Side-chain choices for a nanobody against a bacterial histidine kinase

The target is a bacterial histidine kinase, possibly a single domain of the full protein. The site of interest combines a helical surface, where aromatic and aliphatic side chains lie among glutamates, with a neighbouring strand. All structures and outcomes described here are computational predictions, and none comes from an experiment.

Target sequence: MLAELSMHIMDIVQNSISAGASFVRVKIEQKESTNTLTIEVEDNGKGMTEEEIKKVQDPFYTTKSYKKVGLGIPLFKQTAEHCDGSFEILSTPGKGTLIRATFKSSHIDLPPMGNLRDTILTLIVGKPEVDFLFEIYKDGVSFILDTREVKKELQDVPINHPEVIKFLEEYIDTNLKAMEVVS

The binder is a nanobody of 125 residues, starting from this sequence: EVQLLESGGGEVQPGGSLRLSCAASGFDLYFAAMSWYRQAPGKQREWVSTISPLGKTQYAESVKGRFTISRDNAKNTLYLQMSSLRAEDTAVYYCAKARFWGGSGDIPEEDVNYWGQGTLVTVKP

Co-folded model of the target and the binder:
């Protein structure tokens, strides 16, 4: 089990990128009323057949294959199930993949989220050509960062320009902290 | 606690000017998409103007050229400078913080995280 949920998110998003995705959606939703945390990663990559879906969940398949796409899915599934949650993959060849994990928010072994801001920034810096949609919900409050909207406003300035990244660091930090004040 | 407190409303003659203020607390306004909305008697609340985190401004067609949205980072305050006021501008004006970047301008009400209490602007006939 990875030390932080953000490490799981990074691993799953890297799978989306390896699948050729040009768009990745990451949703994190905490609902106090149902004691649930839901994490979704959705992409428009090459997708998977039903046979491939079974294989990627098998830790022995991923360790045998020499592929970079390896242990992220089995480990994420294990963490979700350990925390009395669920794990599912919905995928269609040529259309993309959705991975959804749920967790019991109050579970004693639930890993902390970790540094979500740094995870988001690492993805934007490393893959500026990919469009990301980050959706963070906490009960009735949300923060949404769609890099397509940011790129549209930046025009010719690249999103991974150091000054843009510095601005985004404070933007993400401020908005995530504002969500915590509601709780 | 996030709070938005509007002020500056009042009565004004047609053709007059008024400046609305919205004092924000609980977050840094400079790093948020902020909007003004208004609700005239008997009508639905409508979007007026948005300022994005990078300072891009957008306006509803009905106010374009007459209203200016701005902010003062040192005071953590959003402004709406209104000029050439008309009777149809009579409304309660609301300050709002959006949940997303706001680069598109026209923000649906369901995409607002926080609302102010509103301030009444009355343009005399």
């Amino acid at each position: 089990m990875l030390a932080e949920l953000s490490m799981h998110i990074m691993d799953i998003v890297q799978n989306s990128i390896s699948a050729g995705a040009s768009f990745v959606r990451v949703k994190i939703e905490q609902k106090e009323s149902t004691n649930t945390l839901t994490i979704e990663v959705e992409d428009n990559g090459k997708g998977m057949t039903e046979e491939e879906i079974k294989k990627v969940q098998d830790p022995f398949y991923t360790t045998k294959s020499y592929k970079k796409v390896g242990l992220g899915i089995p480990l994420f599934k294990q963490t979700a199930e350990h925390c009395d949650g669920s794990f599912e993959i919905l995928s269609t060849p040529g259309k993309g993949t959705l991975i959804r994990a749920t967790f019991k928010s109050s579970h004693i072994d639930l890993p902390p989220m970790g540094n979500l801001r740094d995870t988001i920034l690492t993805l934007i810096v490393g893959k500026p050509e990919v469009d990301f949609l980050f959706e963070i919900y906490k009960d009735g409050v949300s923060f949404i960062l769609d890099t397509r909207e940011v790129k549209k406003e930046l025009q010719d300035v690249p999103i991974n320009h150091p000054e843009v990244i510095k601005f985004l660091e404070e933007y993400i930090d401020t908005n995530l902290k504002a969500m915590e004040v509601v709780s | 606690e996030v709070q938005l407190l509007e002020s500056g409303g009042g009565e004004v003659q047609p053709g007059g000017s008024l400046r609305l203020s919205c004092a924000a607390s609980g977050f840094d306004l400079y790093f948020a998409a902020m909007s003004w909305y208004r609700q005239a008697p008997g009508k639905q609340r409508e979007w007026v103007s948005t300022i994005s985190p990078l300072g891009k401004t957008q306006y509803a067609e009905s106010v374009k050229g007459r209203f200016t949205i701005s902010r003062d980072n040192a005071k953590n305050t959003l402004y709406l400078q209104m000029s050439s006021l008309r009777a149809e501008d009579t409304a309660v004006y609301y300050c709002a913080k959006a949940r997303f970047w706001g680069g598109s301008g026209d923000i649906p009400e369901e995409d607002v995280n926080y609302w102010g209490q509103g301030t009444l602007v009355t343009v005399k006939p």

Numbering runs sequentially along each chain and follows no antibody scheme. Of the three binding loops, CDR1 lies against the target helix bearing Phe167 and Tyr171, CDR2 sits by target Glu153, and CDR3 reaches both the helices and the target strand around Ser142 and Ile144. Each variant makes one swap in the incumbent, the best design so far.

We begin with N113F in CDR3, where the binder's Asn113 hydrogen bonds to the backbone of target Ser142. The variant ranks worse than the starting design. No reliable binding pose emerges, so its contacts are unknown, but a phenyl ring cannot supply that hydrogen bond, which may account for the result.

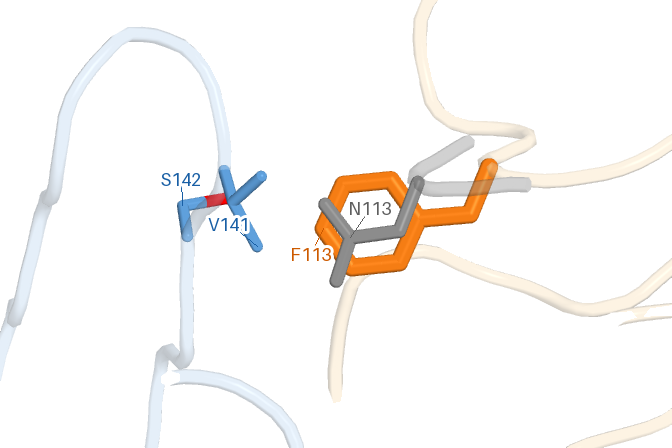
The N113F swap beside target Val141 and Ser142, with the old side chain in gray, the new one in orange and target residues in blue. The close-ups each come from a single predicted structure, whose polar contacts are dashed; the text goes by what most predictions agree on, which may be fewer bonds.

The swap I107D puts a negative charge at a CDR3 position where isoleucine has no lasting contact with the target. The ranking is essentially unchanged, and the incumbent stays. Aspartate finds no steady partner either, which suggests that this position lies outside the working interface.

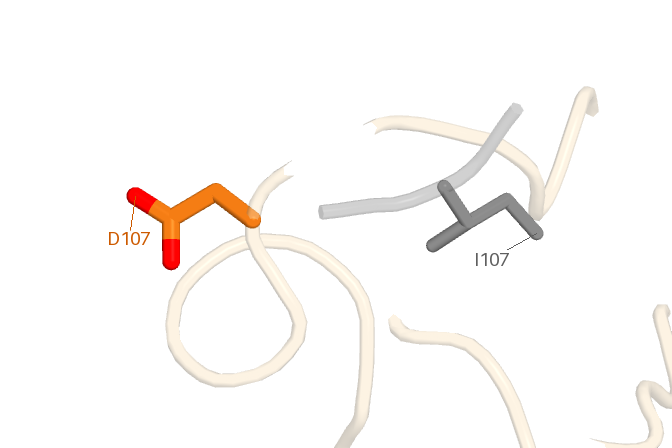
The I107D swap, with the old binder laid onto the new pose and no target residue near enough to draw.

With W101L, a large aromatic in CDR3 becomes a branched aliphatic. Binder Trp101 rests against target Glu149, Val150, Glu153, Phe167, Leu168 and Tyr171, and hydrogen bonds to Glu153. The swap is expected to reduce affinity. The variant cannot be placed with confidence; leucine probably covers too little of this broad surface, and its side chain has no hydrogen bond donor.

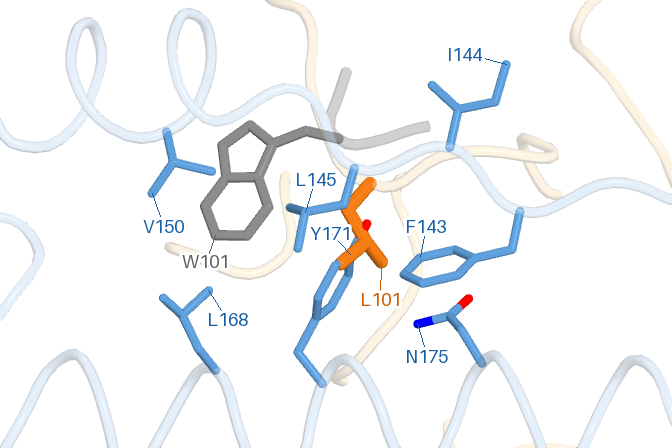
The W101L variant laid onto the earlier pose, near target residues including Val150, Leu168 and Tyr171.

In N113K, lysine replaces the CDR3 asparagine that bonds to the target backbone at Ser142. This is a predicted loss, with an uncertain pose. Lysine can donate hydrogen bonds, but its long, flexible, charged side chain may be a poor substitute for a short amide beside a strand.

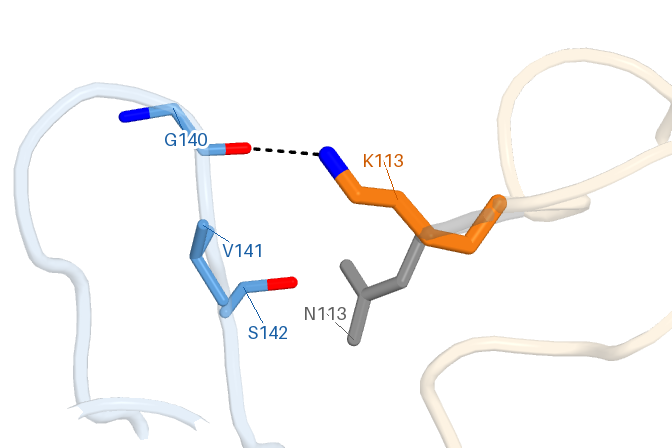
The N113K swap next to target Gly140, Val141 and Ser142.

The swap R99M also concerns the strand. Arg99 of CDR3 lies against target Ser142 and Ile144, hydrogen bonds to the serine, and pairs backbone to backbone with the isoleucine. The methionine variant is expected to be a weaker binder, and its placement is unresolved. One tentative reading is that a wholly nonpolar side chain suits this spot less well than a polar one.

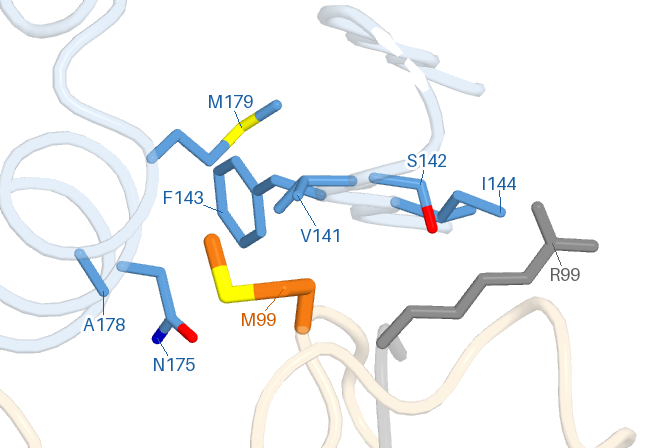
The R99M swap among target residues including Ser142, Phe143 and Ile144.

In W101F, the binder keeps an aromatic ring where tryptophan spans the target helices from Val150 to Tyr171 and bonds to Glu153. The modelled interface deteriorates, leaving no dependable pose. Aromatic character alone seems insufficient: like leucine, phenylalanine lacks both the breadth of the indole and its NH group.

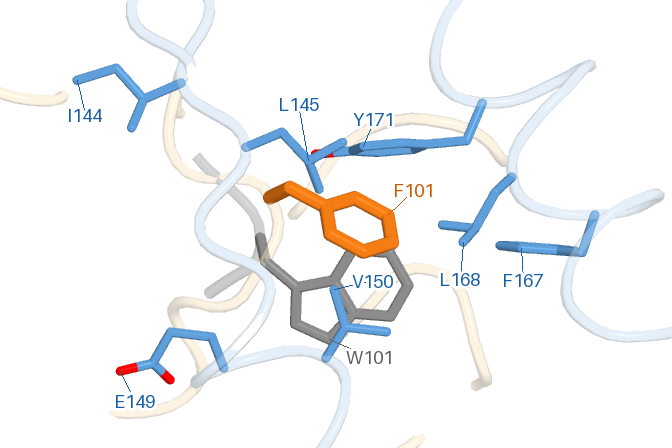
The W101F variant laid onto the earlier pose, with target Glu149, Val150, Phe167 and Tyr171 among its neighbours.

Over in CDR2, L54R changes a leucine that touches target Glu153 and Phe167. It ranks worse. A salt bridge to the glutamate is conceivable, but there is no trustworthy pose to support one. A compact hydrophobic group may simply fit better against the target's phenyl ring.

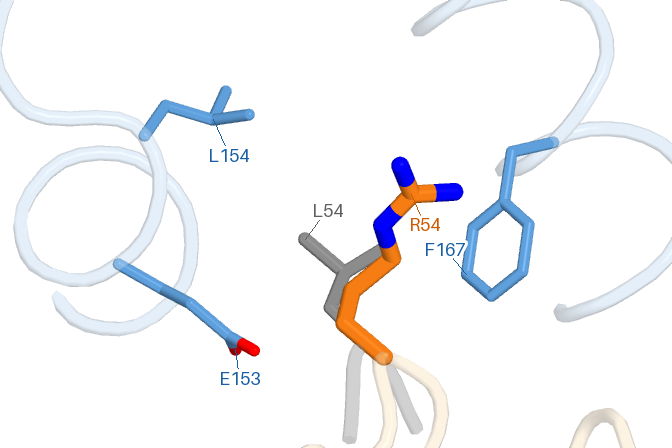
The L54R swap with target Glu153, Leu154 and Phe167.

At the end of CDR3, Y114R replaces a tyrosine that leans on target Val182. Weaker binding is predicted, and the starting design remains the incumbent. The new geometry is uncertain, though a charged, flexible arginine is plausibly a poorer partner for valine than a flat ring is.

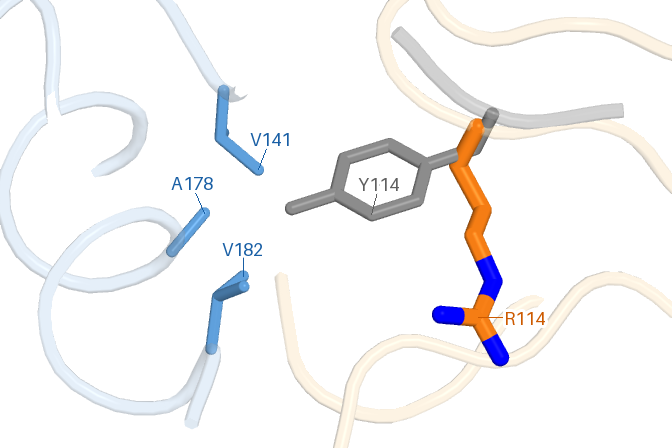
The Y114R swap near target Val141, Ala178 and Val182.

The swap F31Y adds a hydroxyl to a ring in CDR1. Binder Phe31 sits against target Phe167, Glu170, Tyr171 and Thr174, while its backbone hydrogen bonds to target Asn175. The result is a large predicted gain, and this variant becomes the incumbent. Tyrosine keeps the same partners, so the contacts do not explain the size of the effect. Its hydroxyl may suit the polar surroundings of target Glu170, but no new hydrogen bond is evident.

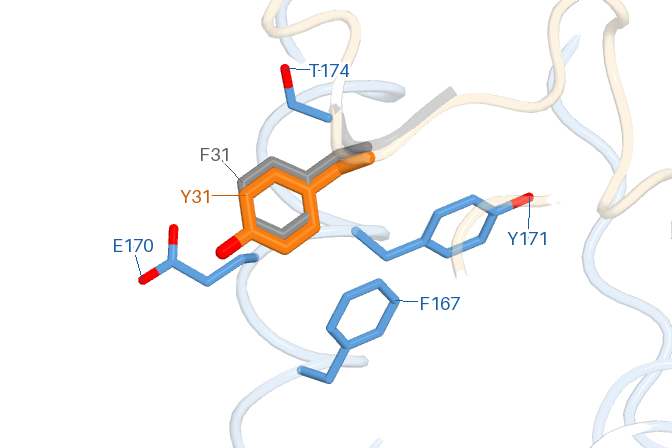
The F31Y swap against target Phe167, Glu170, Tyr171 and Thr174.

On this background, Y114A cuts the CDR3 tyrosine, now resting on target Val141, down to a methyl group. The variant ranks far worse and has no well-defined pose. Taken with the arginine result, this suggests that the position needs a sizeable uncharged surface to cover the target's valines.

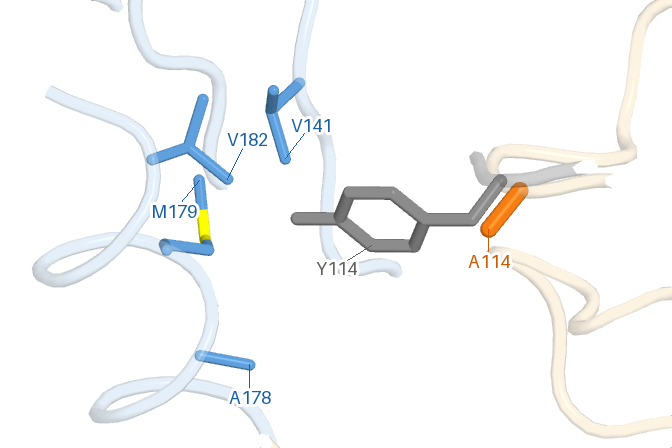
The Y114A swap with target Val141, Ala178, Met179 and Val182.

Next door, N113H exchanges an amide for an imidazole. In the incumbent, Asn113 touches target Val141 as well as bonding to the backbone of Ser142. The swap is expected to reduce affinity sharply. Histidine still meets the valine, but the hydrogen bond disappears. Farther away, binder Val2 leaves target Ala178, and the backbone of binder Asp28 loses its bond to target Thr174. As phenylalanine and lysine also fare poorly, asparagine's particular size and bonding geometry probably help seat the nanobody.

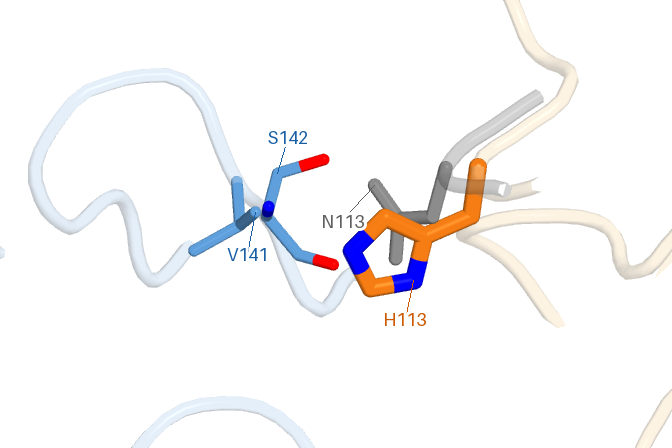
The N113H swap alongside target Val141 and Ser142.

In F100S, a small polar residue takes the place of a CDR3 phenylalanine that lies on target Ile144. The modelled interface improves, and the swap is carried forward with F31Y. Serine only grazes target Ile144, Glu149 and Tyr171, so direct contacts offer little explanation. Removing the ring may let the loop settle more comfortably. A hydrophobic residue that touches the target is not necessarily the best choice for its position.

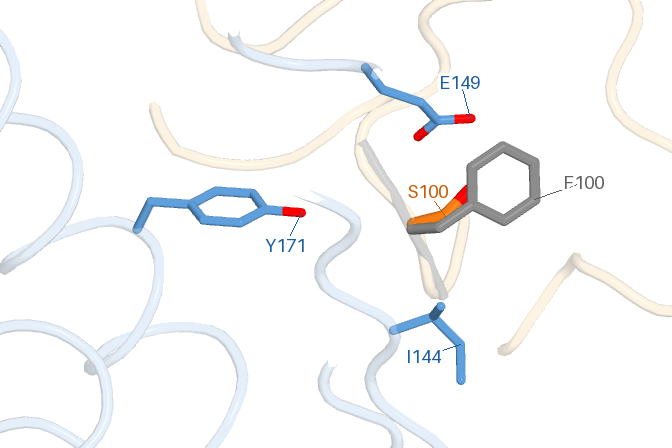
The F100S swap near target Ile144, Glu149 and Tyr171.

Back in CDR1, Y30R alters a tyrosine in contact with target Phe167. The variant ranks about level with the incumbent and is not retained. Arginine just brushes the phenylalanine, so the original contact appears dispensable, perhaps because other binder residues also cover that ring.

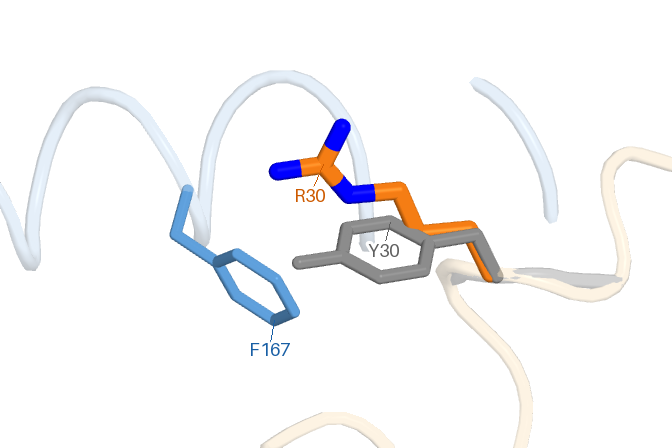
The Y30R swap beside target Phe167.

The swap A98L enlarges a CDR3 alanine that has only marginal contact with target Asn175. It is expected to enhance affinity, and it joins F31Y and F100S in the incumbent. Leucine's contact with that asparagine is just as faint, leaving the gain unexplained by the interface. The larger side chain might fill space within the nanobody and steady the loop.

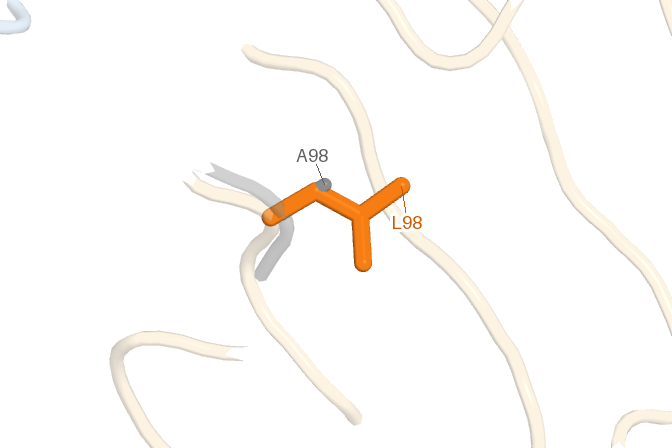
The A98L swap, with no target residue close enough to be shown.

With R99S, we shorten the CDR3 arginine that contacts target Ser142 and Ile144, hydrogen bonding to the former and pairing its backbone with the latter. The predicted effect is neutral, so arginine stays. Serine loses the bond to target Ser142 and the packing on Ile144, yet still touches Ser142 and preserves the backbone pairing. That pairing may matter more than charge or length. Methionine's poorer showing could reflect its nonpolar character, although it was tested in a different background.

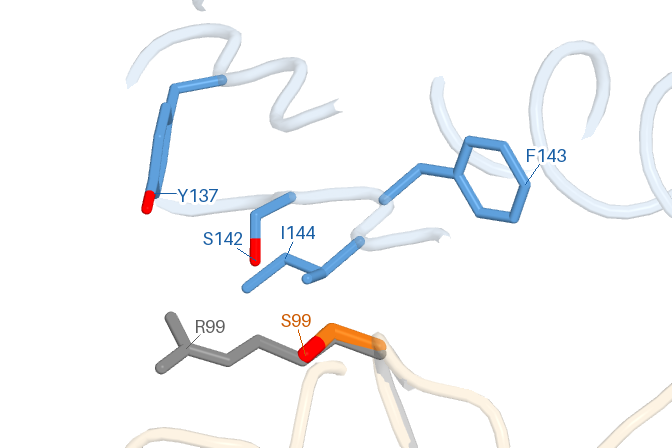
The R99S swap with target Tyr137, Ser142, Phe143 and Ile144.

The swap W101V puts valine in place of the CDR3 tryptophan, which still bridges the target helices and bonds to Glu153. This variant is expected to be a much weaker binder. Valine reaches only target Glu149 and Tyr171, with a hydrogen bond from its backbone to the tyrosine. Binder Val2 gains contact with target Ala178 while binder Tyr30 loses target Phe167, hinting at a shifted fit. Leucine, phenylalanine and valine together imply a need for the full indole, though they do not separate its size from its hydrogen bond.

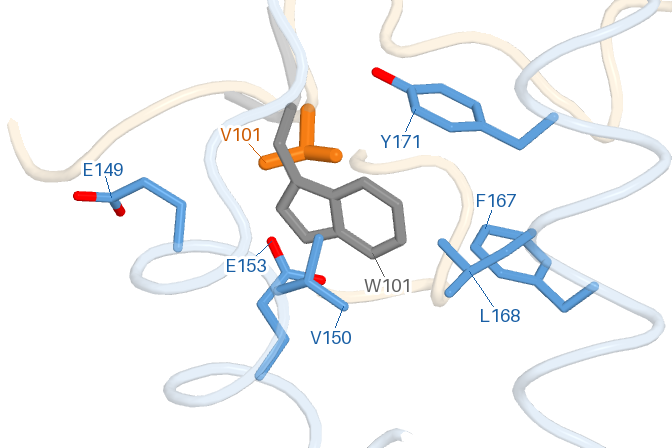
The W101V swap amid target Glu149, Val150, Glu153, Phe167, Leu168 and Tyr171.

In Y31D, aspartate replaces the CDR1 tyrosine that lies along target Phe167, Glu170, Tyr171 and Thr174 and bonds through its backbone to Asn175. The outcome is a predicted loss. Aspartate still touches target Phe167 and Tyr171 and hydrogen bonds to the latter's backbone, but it brings a negative charge close to target Glu170. Repulsion and the missing ring probably both contribute.

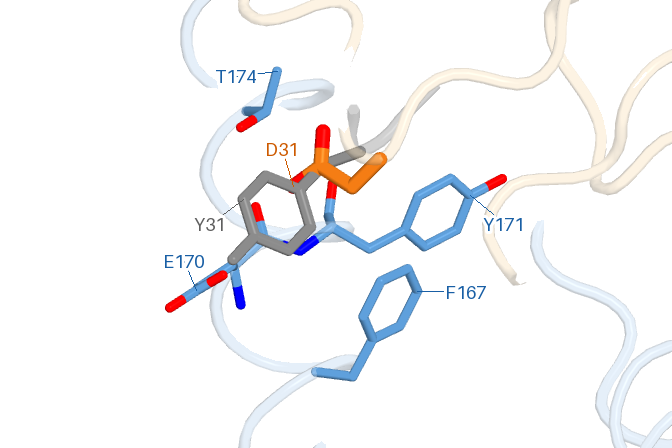
The Y31D swap facing target Phe167, Glu170, Tyr171 and Thr174.

The best design of the series carries F31Y, A98L and F100S. It ranks far better than the start, and its interface is predicted with confidence.

Final sequence: EVQLLESGGGEVQPGGSLRLSCAASGFDLYYAAMSWYRQAPGKQREWVSTISPLGKTQYAESVKGRFTISRDNAKNTLYLQMSSLRAEDTAVYYCAKLRSWGGSGDIPEEDVNYWGQGTLVTVKP

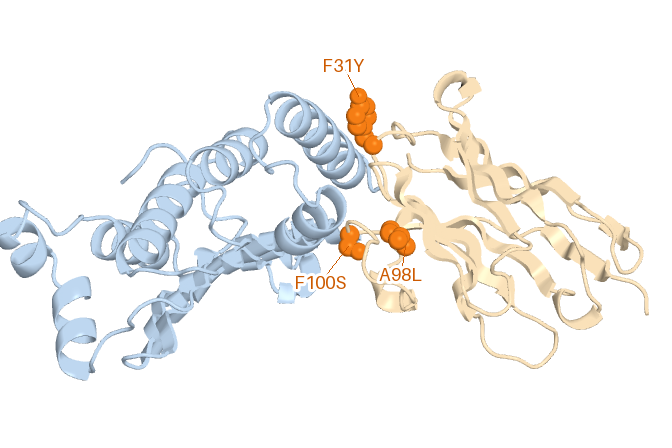
The whole final complex, with the target in pale blue, the binder in pale orange and the side chains that differ from the start as orange spheres.

On the target's helices, the predictions favor large aromatics with a polar group. The binder's Trp101 covers the surface between target Val150 and Tyr171 and bonds to Glu153. At binder position 31, tyrosine is strongly preferred to phenylalanine, and leucine is preferred to arginine at position 54, beside target Phe167. Binder Ser52, Pro53, Lys56 and Lys97 add further contacts, but their importance is untested.

Along the target strand, the predictions favor asparagine at binder position 113 to bond with the backbone of target Ser142, and tyrosine at 114 to cover target Val141 and Val182. Binder position 99 pairs its backbone with target Ile144 and accepts arginine or serine. On either side of it, leucine at 98 and serine at 100 are preferred despite scant target contact, while positions 30 and 107 tolerate the charged residues tried.

The choices to avoid in the binder, on these predictions, are a smaller side chain at 101, a bulkier one at 113, loss of the ring at 114, methionine at 99, arginine at 54, and a negative charge at 31 next to target Glu170.